A surface that mixes charged side chains with aromatic and aliphatic ones poses a double problem: a binder has to cover the greasy parts without stranding a charge. The site explored here was such a surface, on a NimA-like FMN-containing flavoprotein from Actinomycetes, and the binder was a nanobody. All structures and binding outcomes below came from computer prediction, not measurement.

Target sequence: MTQEILDQRAAAVIEANKYLTLGTVDAAGLPWVTPVYFTPDGHDAFYWASSPDAAHSRNLTARPDVSIAIFDSSVPIGGGSAVYFRAYATEVPADELERCASVFAARFPELRSYTAAELSGASELRLYQAKPTEHWLMVRGSDPDYGTGTDSRHPVWPRG

Starting nanobody: QVQLQESGGGLVQPGGSLRLSCAASGSISSDNLMGWYRQTPGNQRELVATINTDGRANYADSLKGRFTISRENAENTVYLQMNSLKPEDTAIYYCKYRDIEGPAPFEIYWGQGTQVTVSS

In silico complex, binder last:
């Protein structure tokens, strides 16, 4: 009951937002942050397209442990919610690329659909995935149903 | 908005050399991919070379050793040095720009193209 509502809130935050903020670590061990357009694949993966030459792509290739935040920064003060993740990020493997590219293309009809061929080989872009290992919902301390007086991260399983 | 100004095309004999240049202006991102593609009639544009802001270059396998891409970041300009030119290099060469810094690297810009003709 209580956990189911928190899980549904987390799923709603994921579905409502077009960007995730990706945290990677560079060669010097310093944090790097990059917002990307993403598509969830159920709750098992997030996909985005990037150049393999971009800094965040080089970072995650060397160090696949990443962190993710998803939130709507445009809501009024006090109305915000956020979902956080630990994940492993990689380029989508060649044998999964056609399926994952189809999932990526389906969420944003305003974007041109990219085929597997356009995300591989001599093309400038690749498809990346993050597979979450941990998921949290931010619960404000003032939340009337779940707040405890202090802002907190609650483990969630955002099944849609 | 990004605008691309190409130059350096022309007519050349087999075995000769040309240097293409492409200057980018407008809203230039701090991390971008620029490069050259070429097209013959009835075919899709094919990769020649790309180079990012850090100087990381990629080449079509068939062109390695004959063509060199470079860039001057202060002027947002990329160059393609083409040596040992062959009649099959005859094509329209297009400059391309892609922002790879931003969250959505889907917008690309093309130059109008410059003709390279290698005649026997």

Residues are numbered sequentially along each chain, not by an antibody scheme. Every mutation was made in the nanobody, and each trial built on the running best, initially the starting design.

## Trial 1: Lys96

The first mutation was Lys96 to Met, in CDR3. The lysine lay against the target's Glu124 and formed a salt bridge with it. The variant was predicted to associate far less readily than the running best, with no reliable binding position. Methionine is similar in size but neutral, so the missing charge was the likely cause.

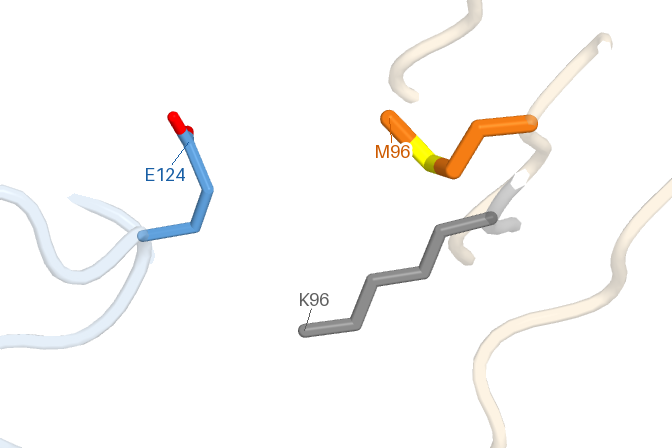
Lys96 to Met beside the target's Glu124, with the old side chain gray, the new one orange and target residues blue. The close-ups each come from a single predicted structure, whose polar contacts are dashed; the description keeps to bonds found in a majority of the models.

## Trial 2: Asn52, Ile100 and Pro105

This trial combined Asn52 to Arg in CDR2 with Ile100 to Ser and Pro105 to Leu in CDR3. On the target, the asparagine touched Asp53, the isoleucine Ser51, Asp53 and Ala54, and the proline Ala49 and Leu125. The set was expected to weaken the complex greatly, and its placement was uncertain. Serine's smaller surface or the loss of proline's stiffness may have contributed.

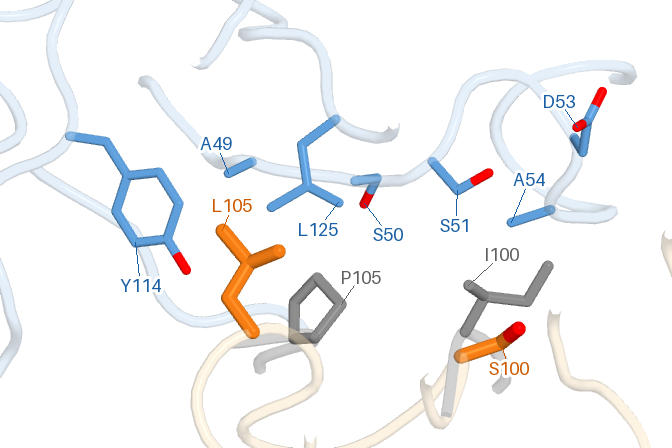
Pro105 to Leu and Ile100 to Ser, overlaid on the earlier pose near the target's Ala49, Ser51, Asp53, Ala54 and Leu125.

## Trial 3: Leu33, Asn52 and Ile100

Leu33 to Lys, in CDR1, joined Asn52 to Tyr and Ile100 to Ser. The leucine rested on the target's Glu124, and the other two on the patch around its Asp53. Together they were a large predicted setback, leaving no trustworthy model of the complex. Any attraction between the new lysine and Glu124 was apparently insufficient.

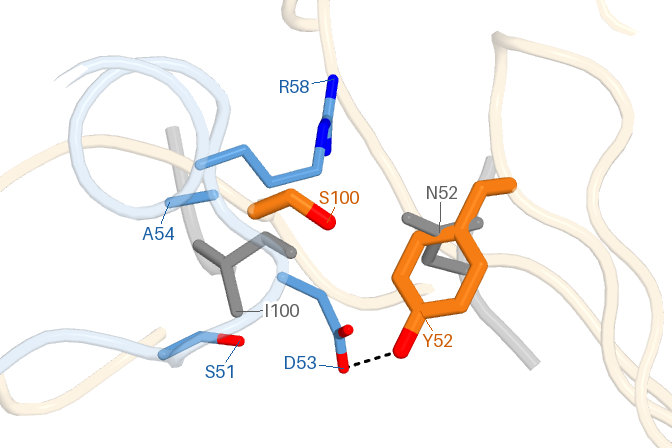
Ile100 to Ser and Asn52 to Tyr near the target's Ser51, Asp53, Ala54 and Arg58.

## Trial 4: Asp31, Asp54 and Asn58

Next came Asp31 to Glu, Asp54 to Lys and Asn58 to Tyr. In CDR1, Asp31 grazed target residues 53 to 55; in CDR2, Asp54 paired with the target's Arg58 and Asn58 hydrogen-bonded to its Asp53. Predicted association fell far below the running best, with no dependable pose. Turning a salt bridge into a repulsion was one plausible cause.

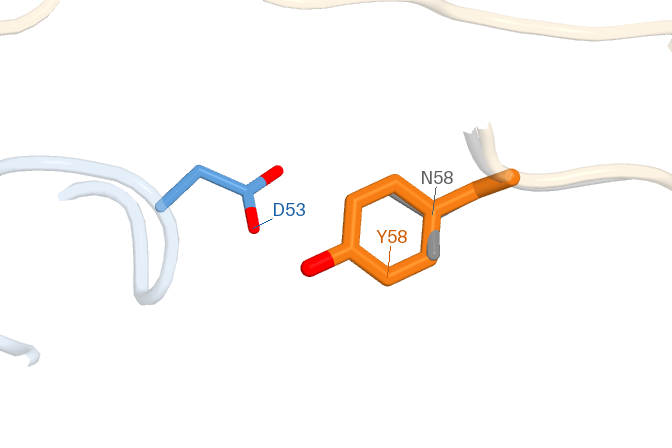
Asn58 to Tyr, overlaid on the earlier pose beside the target's Asp53.

## Trial 5: Arg98 and Phe106

Arg98 to Gln and Phe106 to Leu both altered CDR3. The arginine formed a salt bridge with the target's Glu124 and touched Leu125, while the phenylalanine nestled among its Tyr37, Ala49, Phe104, Leu111, Tyr114 and Leu125. The pair was expected to weaken the complex.

The nanobody shifted. Gln98 met Glu124 without a charge, and Leu106 left the aromatic cluster to lie against Glu124 and Leu125. Either loss could have loosened the original fit.

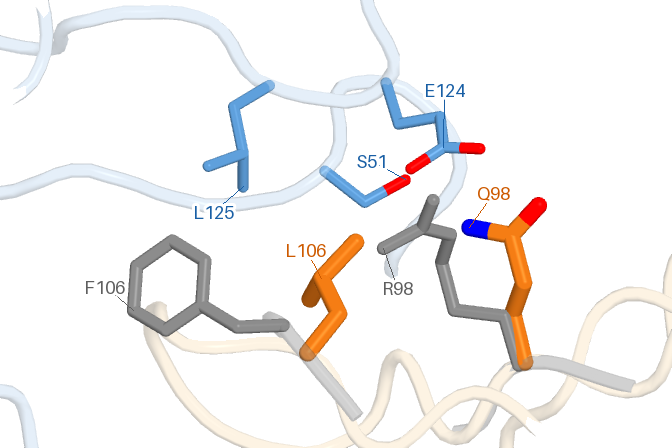
Phe106 to Leu and Arg98 to Gln near the target's Ser51, Glu124 and Leu125, with the old binder overlaid on the new pose.

## Trial 6: Asp31 and Ile100

Asp31 to Asn changed a residue at the interface's edge, and Ile100 to Phe one pressed against the target's Ser51, Asp53 and Ala54. This was a large setback for computed binding, and no convincing pose emerged. The ring may have been too bulky, though the lost charge could also have mattered.

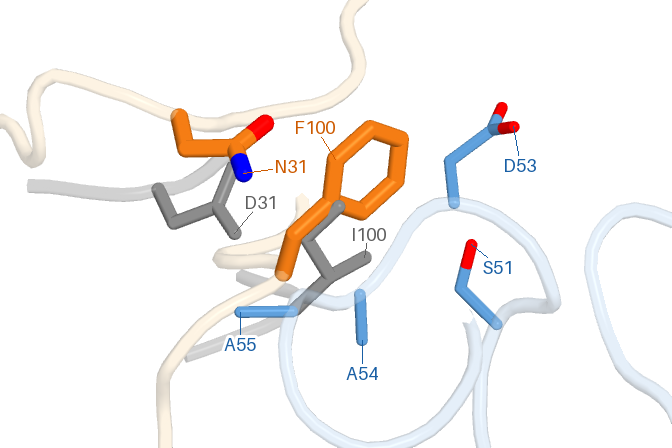
Ile100 to Phe and Asp31 to Asn near the target's Ser51, Asp53, Ala54 and Ala55.

## Trial 7: Arg56

Arg56 to Lys replaced a CDR2 residue that lay against the target's Arg58, like charge beside like charge. The variant was predicted to associate about as readily as the running best. The lysine left Arg58 for a salt bridge with the target's Asp53, perhaps an even trade of packing for charge pairing. It was not kept.

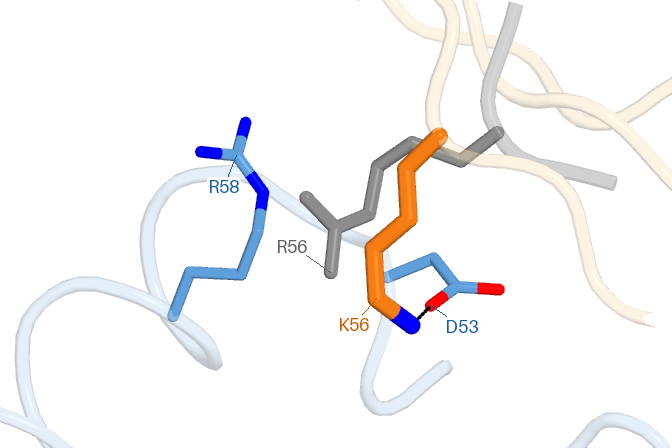
Arg56 to Lys with the target's Asp53 and Arg58.

## Trial 8: Asn58, Pro103 and Ala104

Asn58 to Ile was combined with Pro103 to Leu and Ala104 to Trp in CDR3. The asparagine hydrogen-bonded to the target's Asp53. The proline touched its Tyr19, Pro35 and Val36 and bonded backbone to backbone with its Tyr37, which the alanine also touched. A much weaker complex was expected, with no reliable geometry. Larger side chains may have disrupted the backbone pairing.

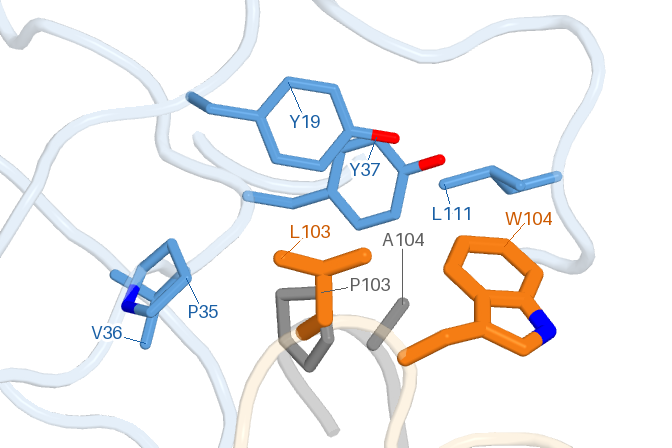
Pro103 to Leu and Ala104 to Trp near the target's Tyr19, Pro35, Val36, Tyr37 and Leu111.

## Trial 9: Arg98

Arg98 to Tyr, made alone, replaced the side chain that paired with the target's Glu124 and leaned on Leu125. It was a large predicted setback, and the nanobody could not be placed with confidence. Like Lys96, this position seemed to need a positive charge, although the ring's shape may also have hurt.

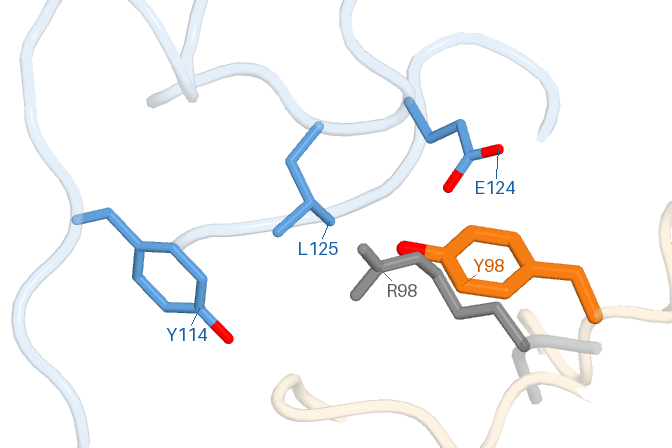
Arg98 to Tyr near the target's Tyr114, Glu124 and Leu125.

## Trial 10: Ile100 and Ile108

Ile100 to Leu came with Ile108 to Tyr, both in CDR3. The former isoleucine touched the target's Ser51, Asp53 and Ala54; the latter had no stable contact. The variant was predicted to associate more readily and became the running best.

Leu100 kept Asp53 and Ala54, while Tyr108 only brushed the target's Arg112 and Tyr114. The binder's Arg56 gained a salt bridge to Asp53, but its Phe106 lost touch with Ala49 and Leu125. A subtle reseating may explain the gain, which neither mutation could claim alone.

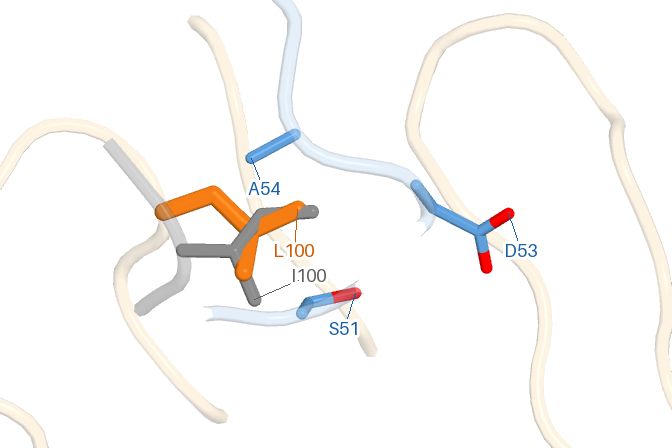
Ile100 to Leu beside the target's Ser51, Asp53 and Ala54.

## Trial 11: Ala104

Ala104 to Asp changed a residue that now only skimmed the target's Tyr37. It was expected to strengthen the complex and was carried forward.

Asp104 lay against the target's Tyr19 and hydrogen-bonded to it. A carboxylate is a good partner for a tyrosine hydroxyl, and this probably helped outweigh the loss of the salt bridge between the binder's Asp54 and the target's Arg58.

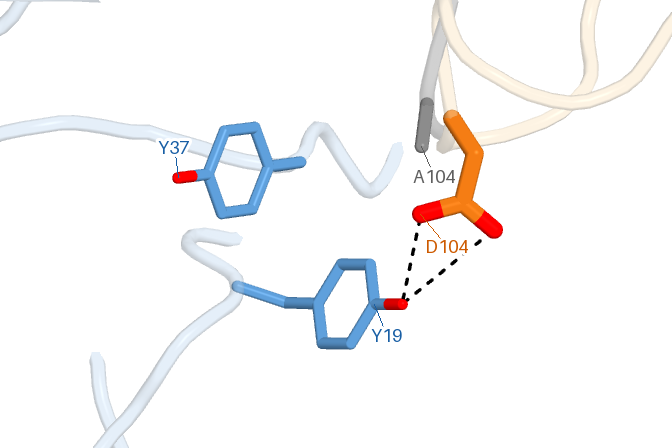
Ala104 to Asp with the target's Tyr19 and Tyr37.

## Trial 12: Ser29, Gly102 and Phe106

This trial combined Ser29 to Ala, Gly102 to Ser and Phe106 to Trp. Ser29, in CDR1, had no lasting contact, Gly102 grazed the target's Pro35, and Phe106 sat against its Tyr37, Leu111, Arg112 and Tyr114. The set improved predicted binding and became the running best.

Trp106 kept those neighbors and added a hydrogen bond to the Arg112 backbone, which phenylalanine cannot donate. The binder's Lys96 and Arg98 also no longer sat close to Arg112's like charge. Ala29 and Ser102 made no steady contacts, so tryptophan was the likeliest contributor, though it was never tested alone.

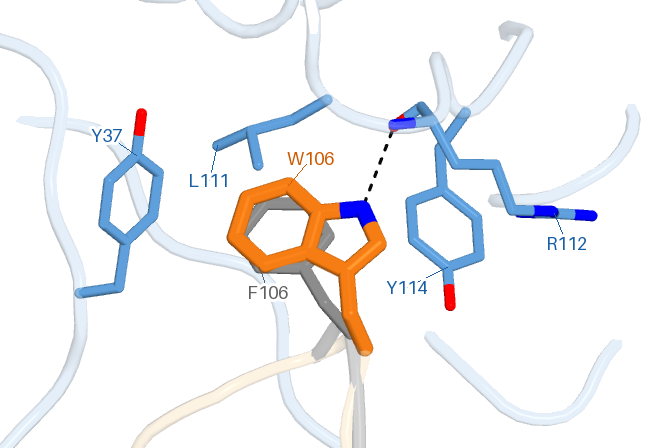
Phe106 to Trp among the target's Tyr37, Leu111, Arg112 and Tyr114.

## Trial 13: Leu100 and Asp104

Leu100 to Met and Asp104 to Glu lengthened the side chains touching the target's Asp53 and Ala54, and its Tyr19, respectively. The variant was predicted to associate less readily than the running best.

Both new residues kept the same partners, so their own contacts did not explain the decline. Hydrogen bonds from the binder's Asn52, Asn58 and Glu101 were lost or rearranged, hinting at a slightly disturbed fit.

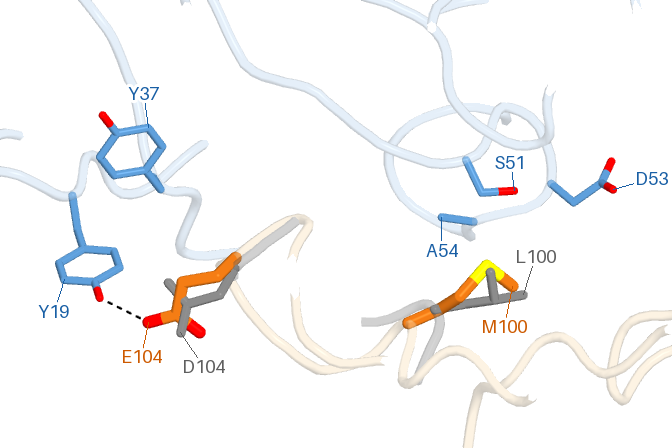
Leu100 to Met and Asp104 to Glu near the target's Tyr19, Tyr37, Ser51, Asp53 and Ala54.

## Trial 14: Leu100 and Tyr108

Leu100 to Tyr was paired with Tyr108 to Ser. The leucine rested on the target's Asp53 and Ala54, and the tyrosine lightly touched its Arg112 and Tyr114. The pair was expected to weaken the complex greatly.

Tyr100 added contact with Ser51 and a hydrogen bond to Asp53, while Ser108 had no steady partner. However, the binder's Tyr37 and Lys96 stopped packing against Glu124, and its Arg98 against Leu125. The larger ring may have gained local contacts at that patch's expense.

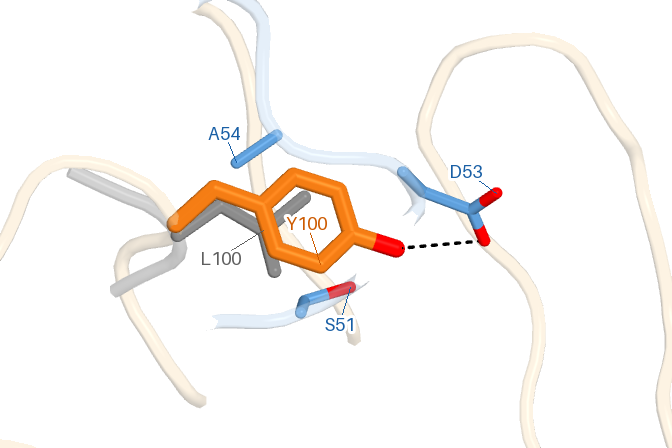
Leu100 to Tyr beside the target's Ser51, Asp53 and Ala54.

## Trial 15: Arg98 and Pro103

Arg98 to His accompanied Pro103 to Val. The arginine engaged the target's Tyr114, Glu124 and Leu125; the proline touched its Tyr19, Pro35 and Val36 and bonded to the Tyr37 backbone. The result was a large setback for modelled binding.

His98, shorter and usually neutral, swapped the salt bridge for a hydrogen bond and lost Tyr114. Val103 kept the backbone bond but lost Val36. The missing charge was a likely factor, in line with the other substitutions at 98.

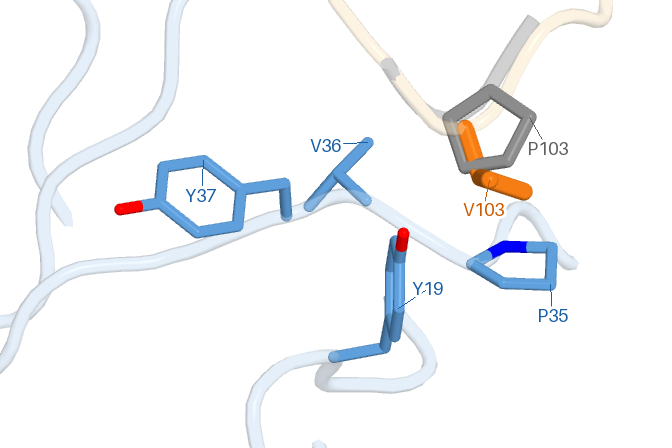
Pro103 to Val near the target's Tyr19, Pro35, Val36 and Tyr37.

## Trial 16: Leu100 and Glu101

Leu100 to Ile restored the original residue against the target's Asp53 and Ala54, while Glu101 to Arg replaced a CDR3 residue hydrogen-bonded to its Ala55 backbone. The variant was predicted to associate far less readily, without a credible pose. Isoleucine had been tolerated before, so suspicion fell on arginine, whose side chain cannot accept a hydrogen bond as glutamate's does.

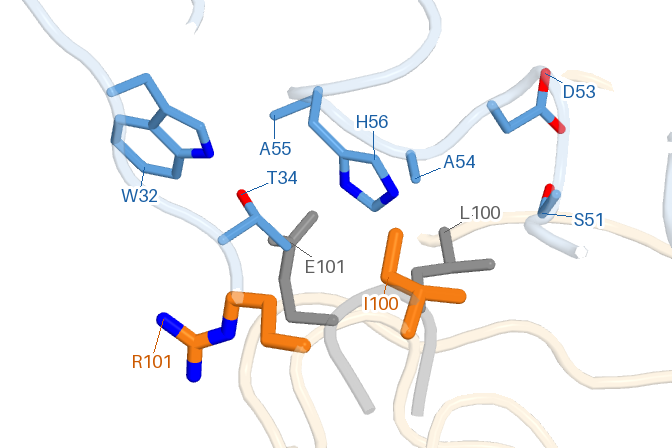
Leu100 to Ile and Glu101 to Arg, overlaid on the earlier pose near the target's Trp32, Thr34, Asp53, Ala54, Ala55 and His56.

## What the predictions favored

The overall best was the design from trial 12, carrying Ser29 to Ala, Ile100 to Leu, Gly102 to Ser, Ala104 to Asp, Phe106 to Trp and Ile108 to Tyr. Its interface was modelled with confidence, and its predicted binding was far better than the starting design's.

Final nanobody: QVQLQESGGGLVQPGGSLRLSCAASGSIASDNLMGWYRQTPGNQRELVATINTDGRANYADSLKGRFTISRENAENTVYLQMNSLKPEDTAIYYCKYRDLESPDPWEYYWGQGTQVTVSS

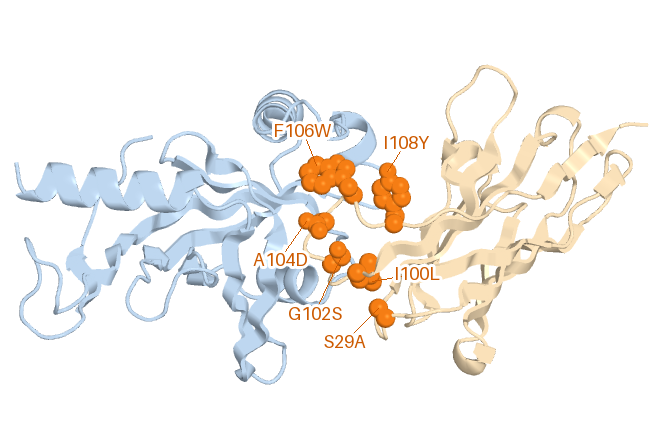
The final complex, with the target pale blue, the binder pale orange and side chains that differ from the start as orange spheres.

The predictions favored an interface carried mainly by CDR3. Long, positive side chains at binder positions 96 and 98 paired with the target's Glu124, supported by the binder's Leu33 and framework Tyr37. Proline at 103 lay along the target's strand, aspartate at 104 met its Tyr19, and a large aromatic at 106, tryptophan in the best design, sat among its Tyr37, Leu111, Arg112 and Tyr114. Around the target's Asp53 to Ala55, they favored leucine at 100 and glutamate at 101, with Asn52 and a positive residue at 56 facing Asp53.

The clearest thing to avoid was losing the charge at 96 or 98. Serine or an aromatic at 100, a positive charge at 101, replacement of either CDR3 proline and a smaller residue at 106 also accompanied weaker predicted binding, but only ever alongside other mutations.